The target is a MarR family winged helix-turn-helix transcriptional regulator from Kribbella.

Target sequence: MLNEAESRAWRNVAMMLHLVETMLERQVQREAGISHAHYKILVLLGDSPDRTLQLKALAQTLQFSISRISHAVTRLEGLGLVVRSPVPQVGKAFQATVTAAGLDVLRRVAPIQSEAIRQQIFGPLSSGEVELLDRIAVAIVGELAEPERP

Starting binder, a 71-residue minibinder: MPFYFRYYFEAQARRLKRVAFRYLARGLIDDDDLREFRRYYDDFKRNPYANSLYLLQEFANRLARKARRRQ

Every structure and every effect on binding described here was computed, the effects being read from how a structure prediction model scored the interface, and nothing was measured.

The first step combined F5L+R15A+N51L+Y54E. In the starting design, the first incumbent, the binder's Phe5 packed against the target's Val43, Leu44, Thr61 and Leu62. Arg15 formed a salt bridge with Glu146, the Asn51 side chain hydrogen-bonded to the backbone of Gln54 and rested on Leu53, and Tyr54 covered Lys56, Ala57 and Gln60. The set was evaluated for its effect on binding to the target, and the predicted call was strongly unfavorable. The model found no reliable placement for the mutant, so there were no new contacts to read. Y54E replaced a broad aromatic ring with a smaller, charged side chain, which may have contributed, but four mutations moved together. The starting design stayed the incumbent.

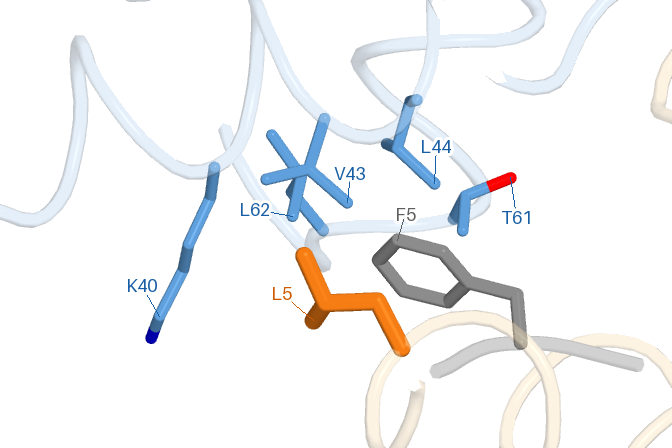
Close-up of F5L, with the old side chain in gray, the new one in orange and the target's Lys40, Val43, Leu44, Thr61 and Leu62 in blue. Dashes in these pictures mark polar contacts in a single prediction; some don't hold up in repeat predictions, and the text doesn't count them.

The second step changed the binder's N-terminal loop with P2F+F3G. Pro2 had no lasting contact with the target, and Phe3 only grazed Asp47. Should P2F+F3G be made, recognition of the target was predicted to improve. Phe2 now packed on Val43, Asp47, Leu106 and Ala110, and the backbones of both Phe2 and Gly3 hydrogen-bonded to Asp47. In exchange, the Gln12 side chain lost its hydrogen bond to the backbone of Ala145. Glycine is small and flexible, which may have helped the loop settle beside Asp47, though the two mutations were not separated. The double mutant became the incumbent.

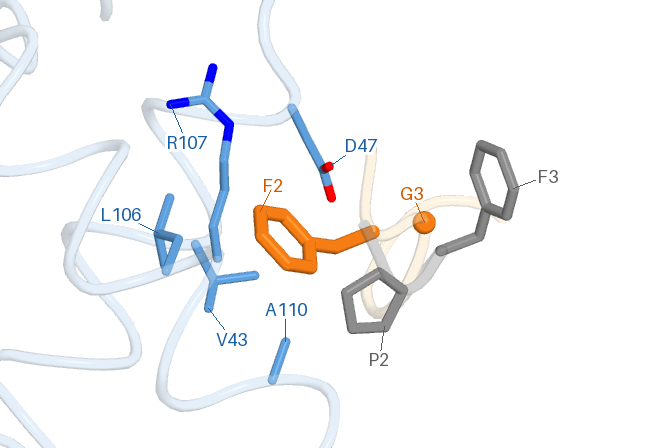
Close-up of P2F and F3G beside the target's Val43, Asp47, Leu106, Arg107 and Ala110.

The third step tried Q12E+Y54I. Gln12 now made only light contact with Gly142 and Ala145, while Tyr54 still lay across Lys56, Ala57 and Gln60. The predicted binding change for Q12E+Y54I was a large decrease. Once more the model gave no trustworthy pose. Isoleucine, like the glutamate tried earlier at position 54, lacks tyrosine's aromatic ring, and that loss may have mattered, but Q12E could equally have contributed. The incumbent was unchanged.

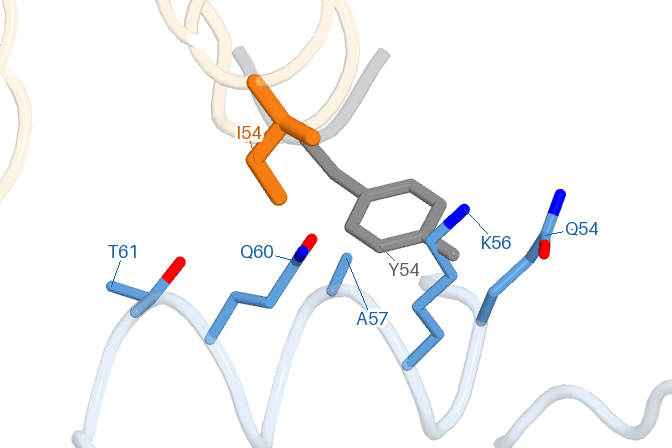
Close-up of Y54I beside the target's Gln54, Lys56, Ala57, Gln60 and Thr61.

The fourth step was Y4E+F9H+R15Y+E58Y. Tyr4 packed on Val43, Phe9 on Thr61 and Arg15 on Glu146, while Glu58 had no steady partner on the target. The predicted binding outlook for Y4E+F9H+R15Y+E58Y was strongly negative. The complex could not be placed with confidence, so the fate of each contact is unknown. One plausible factor is Y4E, which put a negative charge where an aromatic ring had met a nonpolar valine. The incumbent was kept.

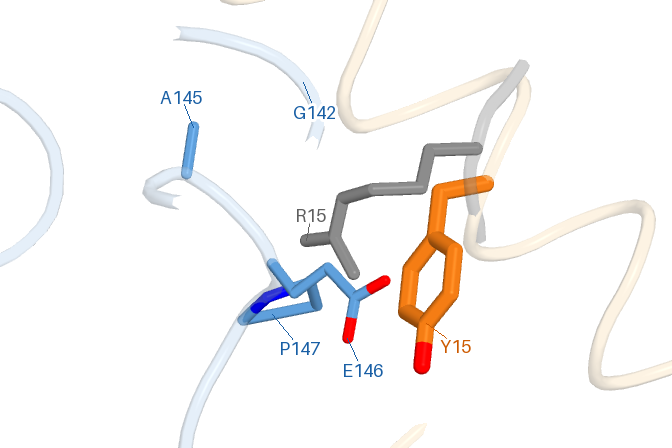
Close-up of R15Y beside the target's Gly142, Ala145, Glu146 and Pro147.

The fifth step paired F2G+F5Y. Phe2 packed on Val43, Asp47, Leu106 and Ala110 and gave Asp47 a backbone hydrogen bond, and Phe5 sat against Val43, Leu44, Thr61 and Leu62. Checked in silico, F2G+F5Y looked like a wash, with predicted binding about the same. Gly2 held no steady contact, and Tyr5 kept only Leu44. The contact losses alone would suggest a weaker design, so they do not explain the result. With no gain, the incumbent stayed.

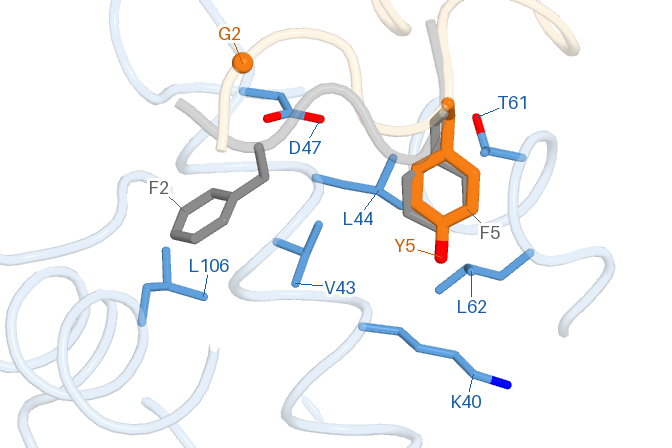
Close-up of F5Y and F2G beside the target's Lys40, Val43, Leu44, Asp47, Thr61, Leu62 and Leu106.

The sixth step was F2P+F5Y+R15Y+S52T. Phe2 and Phe5 had the contacts just described, Arg15 packed on Glu146, and Ser52 had no steady contact. F2P+F5Y+R15Y+S52T was evaluated for its effect on binding, and the predicted call was neutral. Pro2 lost the loop contacts, Tyr5 kept Leu44 and Leu62, and Tyr15 reached Glu146 and Pro147. Thr52 still touched nothing steadily. Elsewhere, Tyr8 gained a hydrogen bond to Gln63 and Gln12 packed on Ala145, but Asn51 lost both its packing on Leu53 and its hydrogen bond to the Gln54 backbone. These gains and losses may have offset one another. The incumbent remained in place.

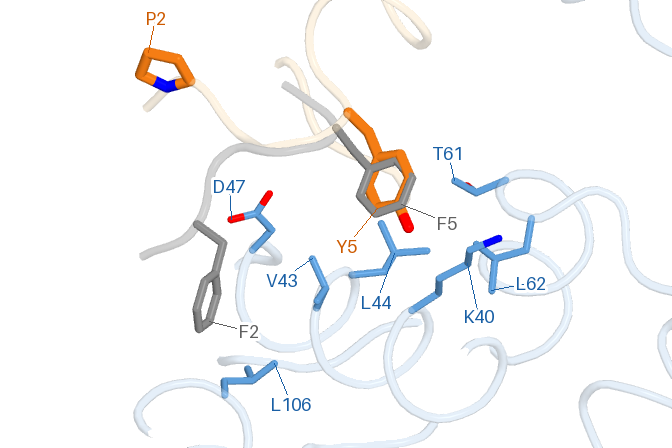
Close-up of F5Y and F2P beside the target's Lys40, Val43, Leu44, Asp47, Thr61, Leu62 and Leu106.

The seventh step, A50I+E58R, changed the binder's third helix. Ala50 packed on Leu53, while Glu58 lacked a steady target contact. Should A50I+E58R be made, recognition of the target was predicted to deteriorate badly. No dependable pose emerged. Isoleucine is much bulkier than alanine, and position 50 may have had little room for it, although E58R was not ruled out as a cause. The incumbent held.

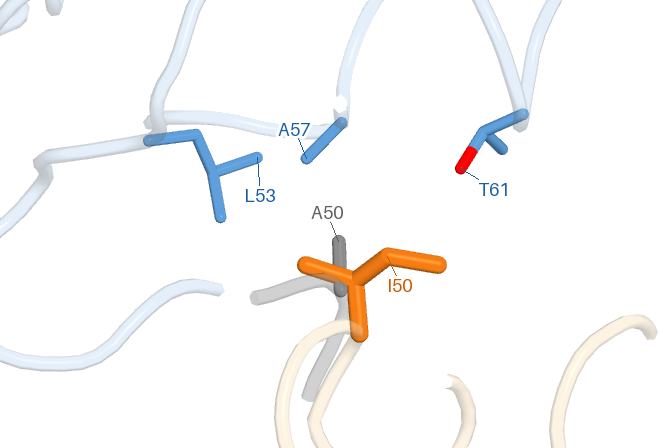
Close-up of A50I beside the target's Leu53, Ala57 and Thr61.

The eighth step was Y4M+N61K. Tyr4 packed on Val43, and Asn61 brushed Pro147 and Glu148. The predicted binding change for Y4M+N61K was a decrease. Met4 still packed on Val43, and Lys61 gained a hydrogen bond to Gln60. Tyr7 also packed on Val138, and Gln12 on Ala145. The contacts therefore do not explain the decline. The incumbent was retained.

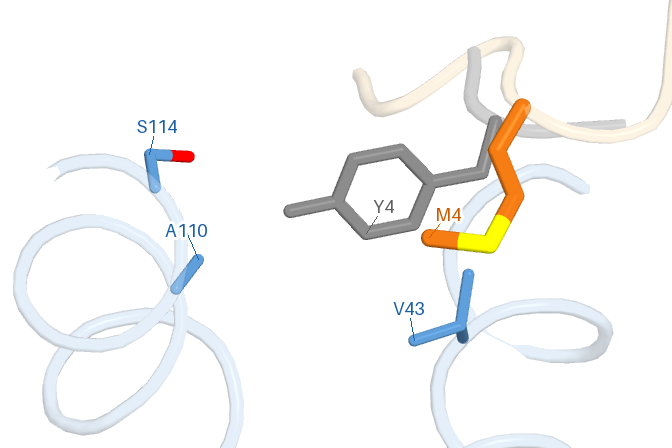
Close-up of Y4M beside the target's Val43, Ala110 and Ser114.

The ninth step was Y8D+R68E. Tyr8 packed on Val141 and Ala145, and Arg68 formed a salt bridge with Glu148. The predicted binding outlook for Y8D+R68E was negative. Neither new side chain kept a steady contact, and the packing of Phe2 on Asp47 and of Tyr4 on Val43 also disappeared. A likely reason is that both mutations introduced negative charge where it was poorly suited, Asp8 facing nonpolar residues and Glu68 near the acidic Glu148. Their separate shares are unknown. The incumbent did not change.

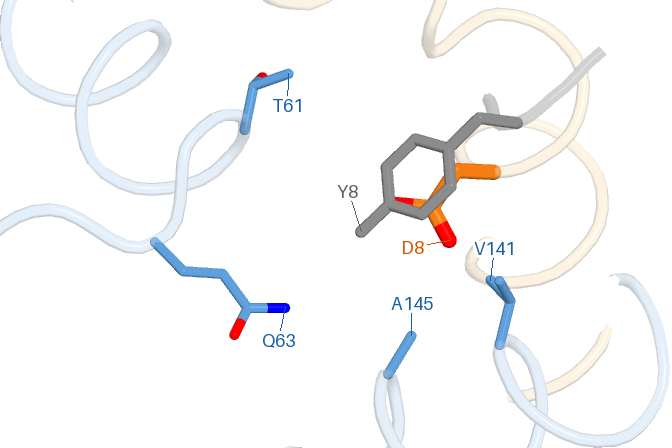
Close-up of Y8D beside the target's Thr61, Gln63, Val141 and Ala145.

The tenth step was A11R+Y49N. Ala11 had no steady contact, and Tyr49 packed on Pro49 of the target. Checked in silico, A11R+Y49N looked like an upgrade in predicted binding. Arg11 now packed on Val138, and Asn49 kept the contact with Pro49. Arginine's longer side chain may have let position 11 take part in the interface, but the pair was never split. This design became the new incumbent.

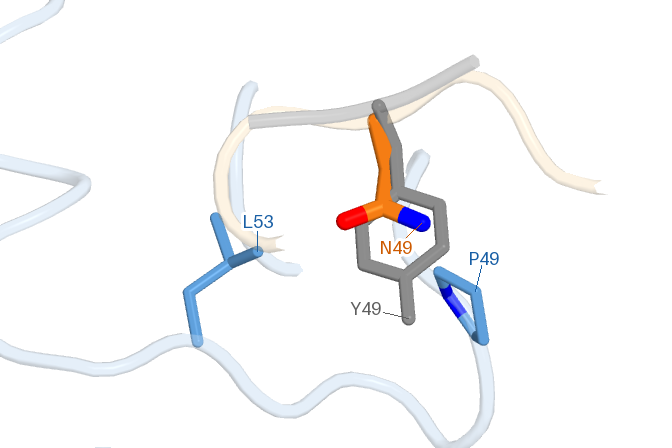
Close-up of Y49N beside the target's Pro49 and Leu53.

The eleventh step was M1G+F2G. In the new incumbent, Met1 only skimmed Asp47 and Ala110, and Phe2 no longer had a steady contact. M1G+F2G was evaluated for its effect on binding, and the predicted call was neutral. Both glycines lightly touched Asp47, while Phe5 lost its packing on Leu62. Because the original side chains had contributed little contact, removing them may have cost little. The incumbent was left as it was.

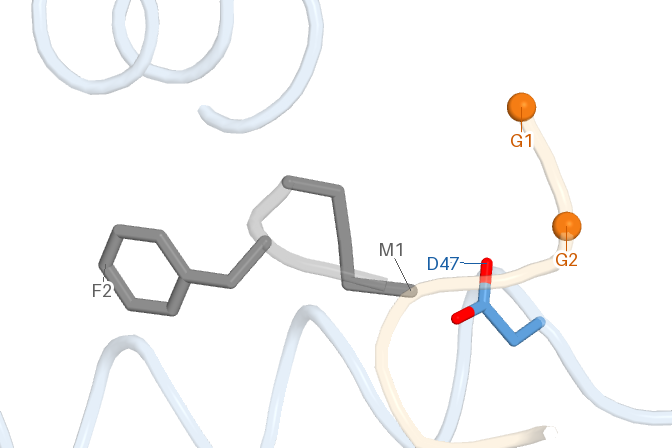
Close-up of F2G and M1G beside the target's Asp47, with the old binder laid onto the new pose.

The twelfth step was V19E+N51R. Val19 had no steady contact, whereas Asn51 packed on Leu53 and its side chain hydrogen-bonded to the Gln54 backbone. Should V19E+N51R be made, recognition of the target was predicted to deteriorate. Glu19 gained a salt bridge with Arg149. Arg51 packed on Pro49 and hydrogen-bonded to the backbones of Pro49 and Thr52, but Asn51's original contacts were gone. The new contacts may not have made up for those lost. The incumbent stood.

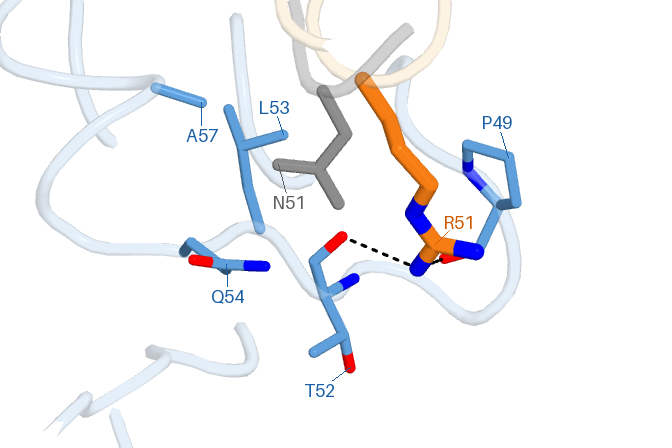
Close-up of N51R beside the target's Pro49, Thr52, Leu53, Gln54 and Ala57.

The thirteenth step was R15Y+Y23K+N49Q+R68L. Arg15 packed on Glu146, Tyr23 skimmed Arg149, Asn49 packed on Pro49, and Arg68 had no steady contact. The predicted binding change for R15Y+Y23K+N49Q+R68L was a decrease. Tyr15 touched Glu146 and Pro147 and hydrogen-bonded to the Glu148 backbone, Lys23 formed a salt bridge with Glu148, and Gln49 stayed on Pro49. Leu68 remained without a contact, while Arg18 gained a salt bridge with Glu146. Nothing in this richer set of contacts accounts for the decline. The incumbent was not replaced.

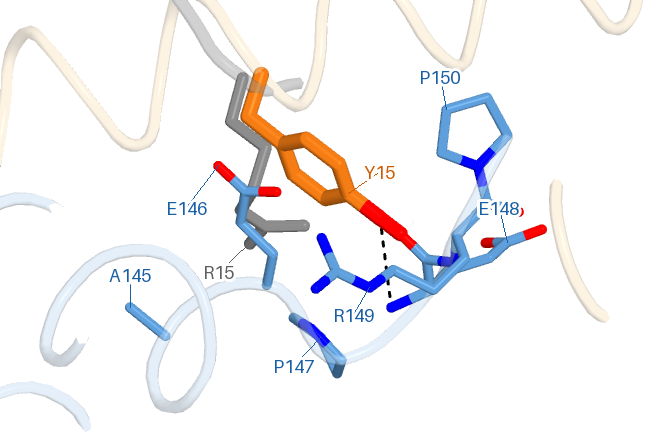
Close-up of R15Y beside the target's Ala145, Glu146, Pro147, Glu148, Arg149 and Pro150.

The fourteenth step was R15Q+R22Q+A50M+N51A. Arg15 packed on Glu146, Arg22 had no steady contact, Ala50 packed on Leu53, and Asn51 held Leu53 and the Gln54 backbone. The predicted binding outlook for R15Q+R22Q+A50M+N51A was strongly negative. The model could not settle on a pose. Methionine, like isoleucine before it, is bulkier than Ala50, which may be part of the reason. The incumbent survived.

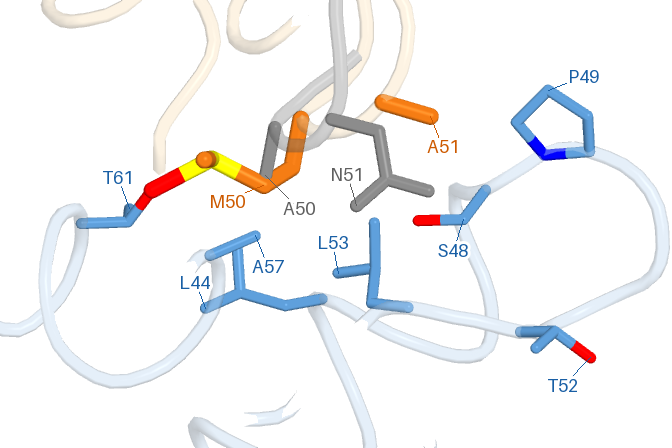
Close-up of A50M and N51A beside the target's Leu44, Ser48, Pro49, Thr52, Leu53, Ala57 and Thr61.

The fifteenth step was Y4L+N51I+L53E+R68M. Tyr4 and Arg68 had no steady contacts in this incumbent, Asn51 kept its packing and hydrogen bond, and the binder's Leu53 grazed Gln60. Checked in silico, Y4L+N51I+L53E+R68M looked like a severe downgrade in predicted binding. No credible pose was available. Replacing nonpolar Leu53 with charged glutamate may have contributed, but nothing isolates it. The incumbent was carried on.

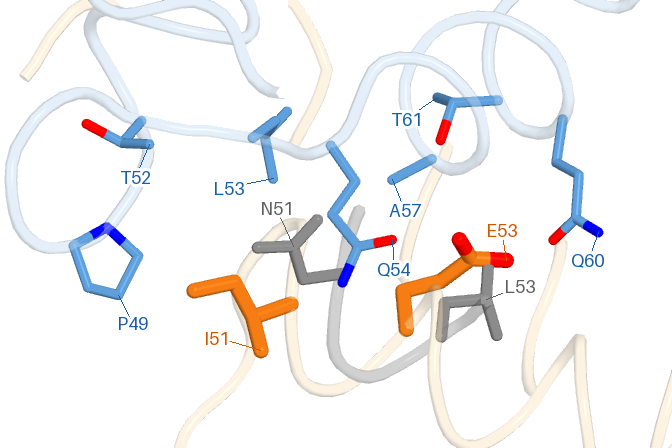
Close-up of N51I and L53E beside the target's Pro49, Thr52, Leu53, Gln54, Ala57, Gln60 and Thr61.

The sixteenth step was F5Y+Q12R+N47S+Q57R. Phe5 packed on Val43, Leu44, Thr61 and Leu62, Gln12 lightly touched Ala145, Asn47 grazed Pro49, and Gln57 packed on Gln60. F5Y+Q12R+N47S+Q57R was evaluated for its effect on binding, and the predicted call was favorable. Tyr5 kept Val43 and Leu44, and Ser47 still grazed Pro49. Arg12 packed on Ala145, Arg57 stayed on Gln60, and both arginines formed salt bridges with Glu146. That pairing of opposite charges is a plausible reason for the gain, though the four mutations were not tested apart. This design became the incumbent.

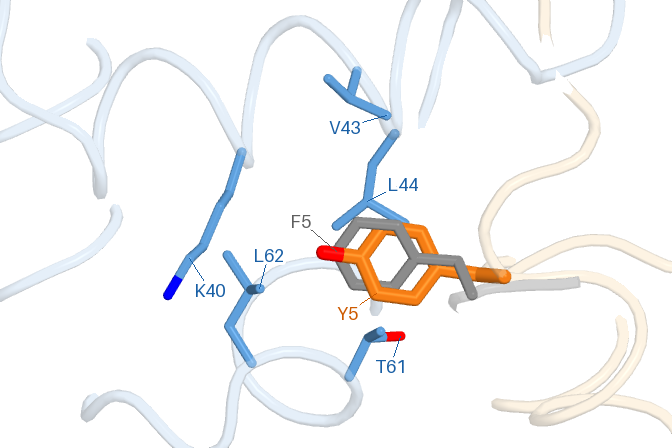
Close-up of F5Y beside the target's Lys40, Val43, Leu44, Thr61 and Leu62.

That last incumbent was the overall best, with predicted binding far better than the start. It carried P2F, F3G, F5Y, A11R, Q12R, N47S, Y49N and Q57R.

Final binder sequence: MFGYYRYYFERRARRLKRVAFRYLARGLIDDDDLREFRRYYDDFKRSPNANSLYLLREFANRLARKARRRQ

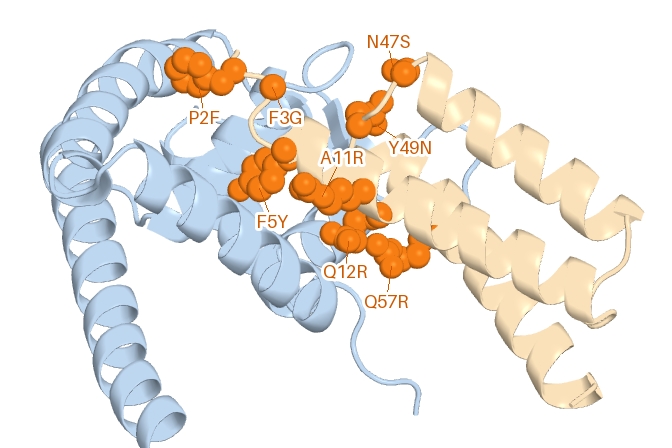
The whole final complex, with the target in pale blue, the binder in pale orange and the side chains that differ from the start shown as orange spheres.

What the predictions favor is a binder that meets this target's nonpolar patches with aromatic rings and its acidic Glu146 with positive charge. In the final model, Tyr5 covered Val43 and Leu44, Tyr8 covered Val141 and Ala145, Phe9 met Thr61, and Tyr54 lay over Lys56, Ala57 and Gln60. Position 5 accepted either phenylalanine or tyrosine, while neither replacement for Tyr54 appeared in a successful step. Arg12, Arg15 and Arg57 gathered around Glu146, and Arg11 packed on Val138. Tyrosine at position 15 gave one neutral and two poorer combinations, so arginine is the safer choice there, not a proven requirement.

In the N-terminal loop, residues 1 to 4 all gave backbone hydrogen bonds to Asp47 in the final model. The side chain at position 2 seemed flexible, since glycine and proline appeared in neutral combinations. On the third helix, the predictions favor a small Ala50 against Leu53 and an Asn51 whose side chain can reach the Gln54 backbone. No step that replaced either residue improved on its incumbent. What to avoid, with the caution that mutations came in groups, is bulk at position 50, negative charge at positions 4 and 8, and the loss of the ring at position 54. New contacts alone are not a reliable guide, because some steps gained several and were still predicted to bind less well.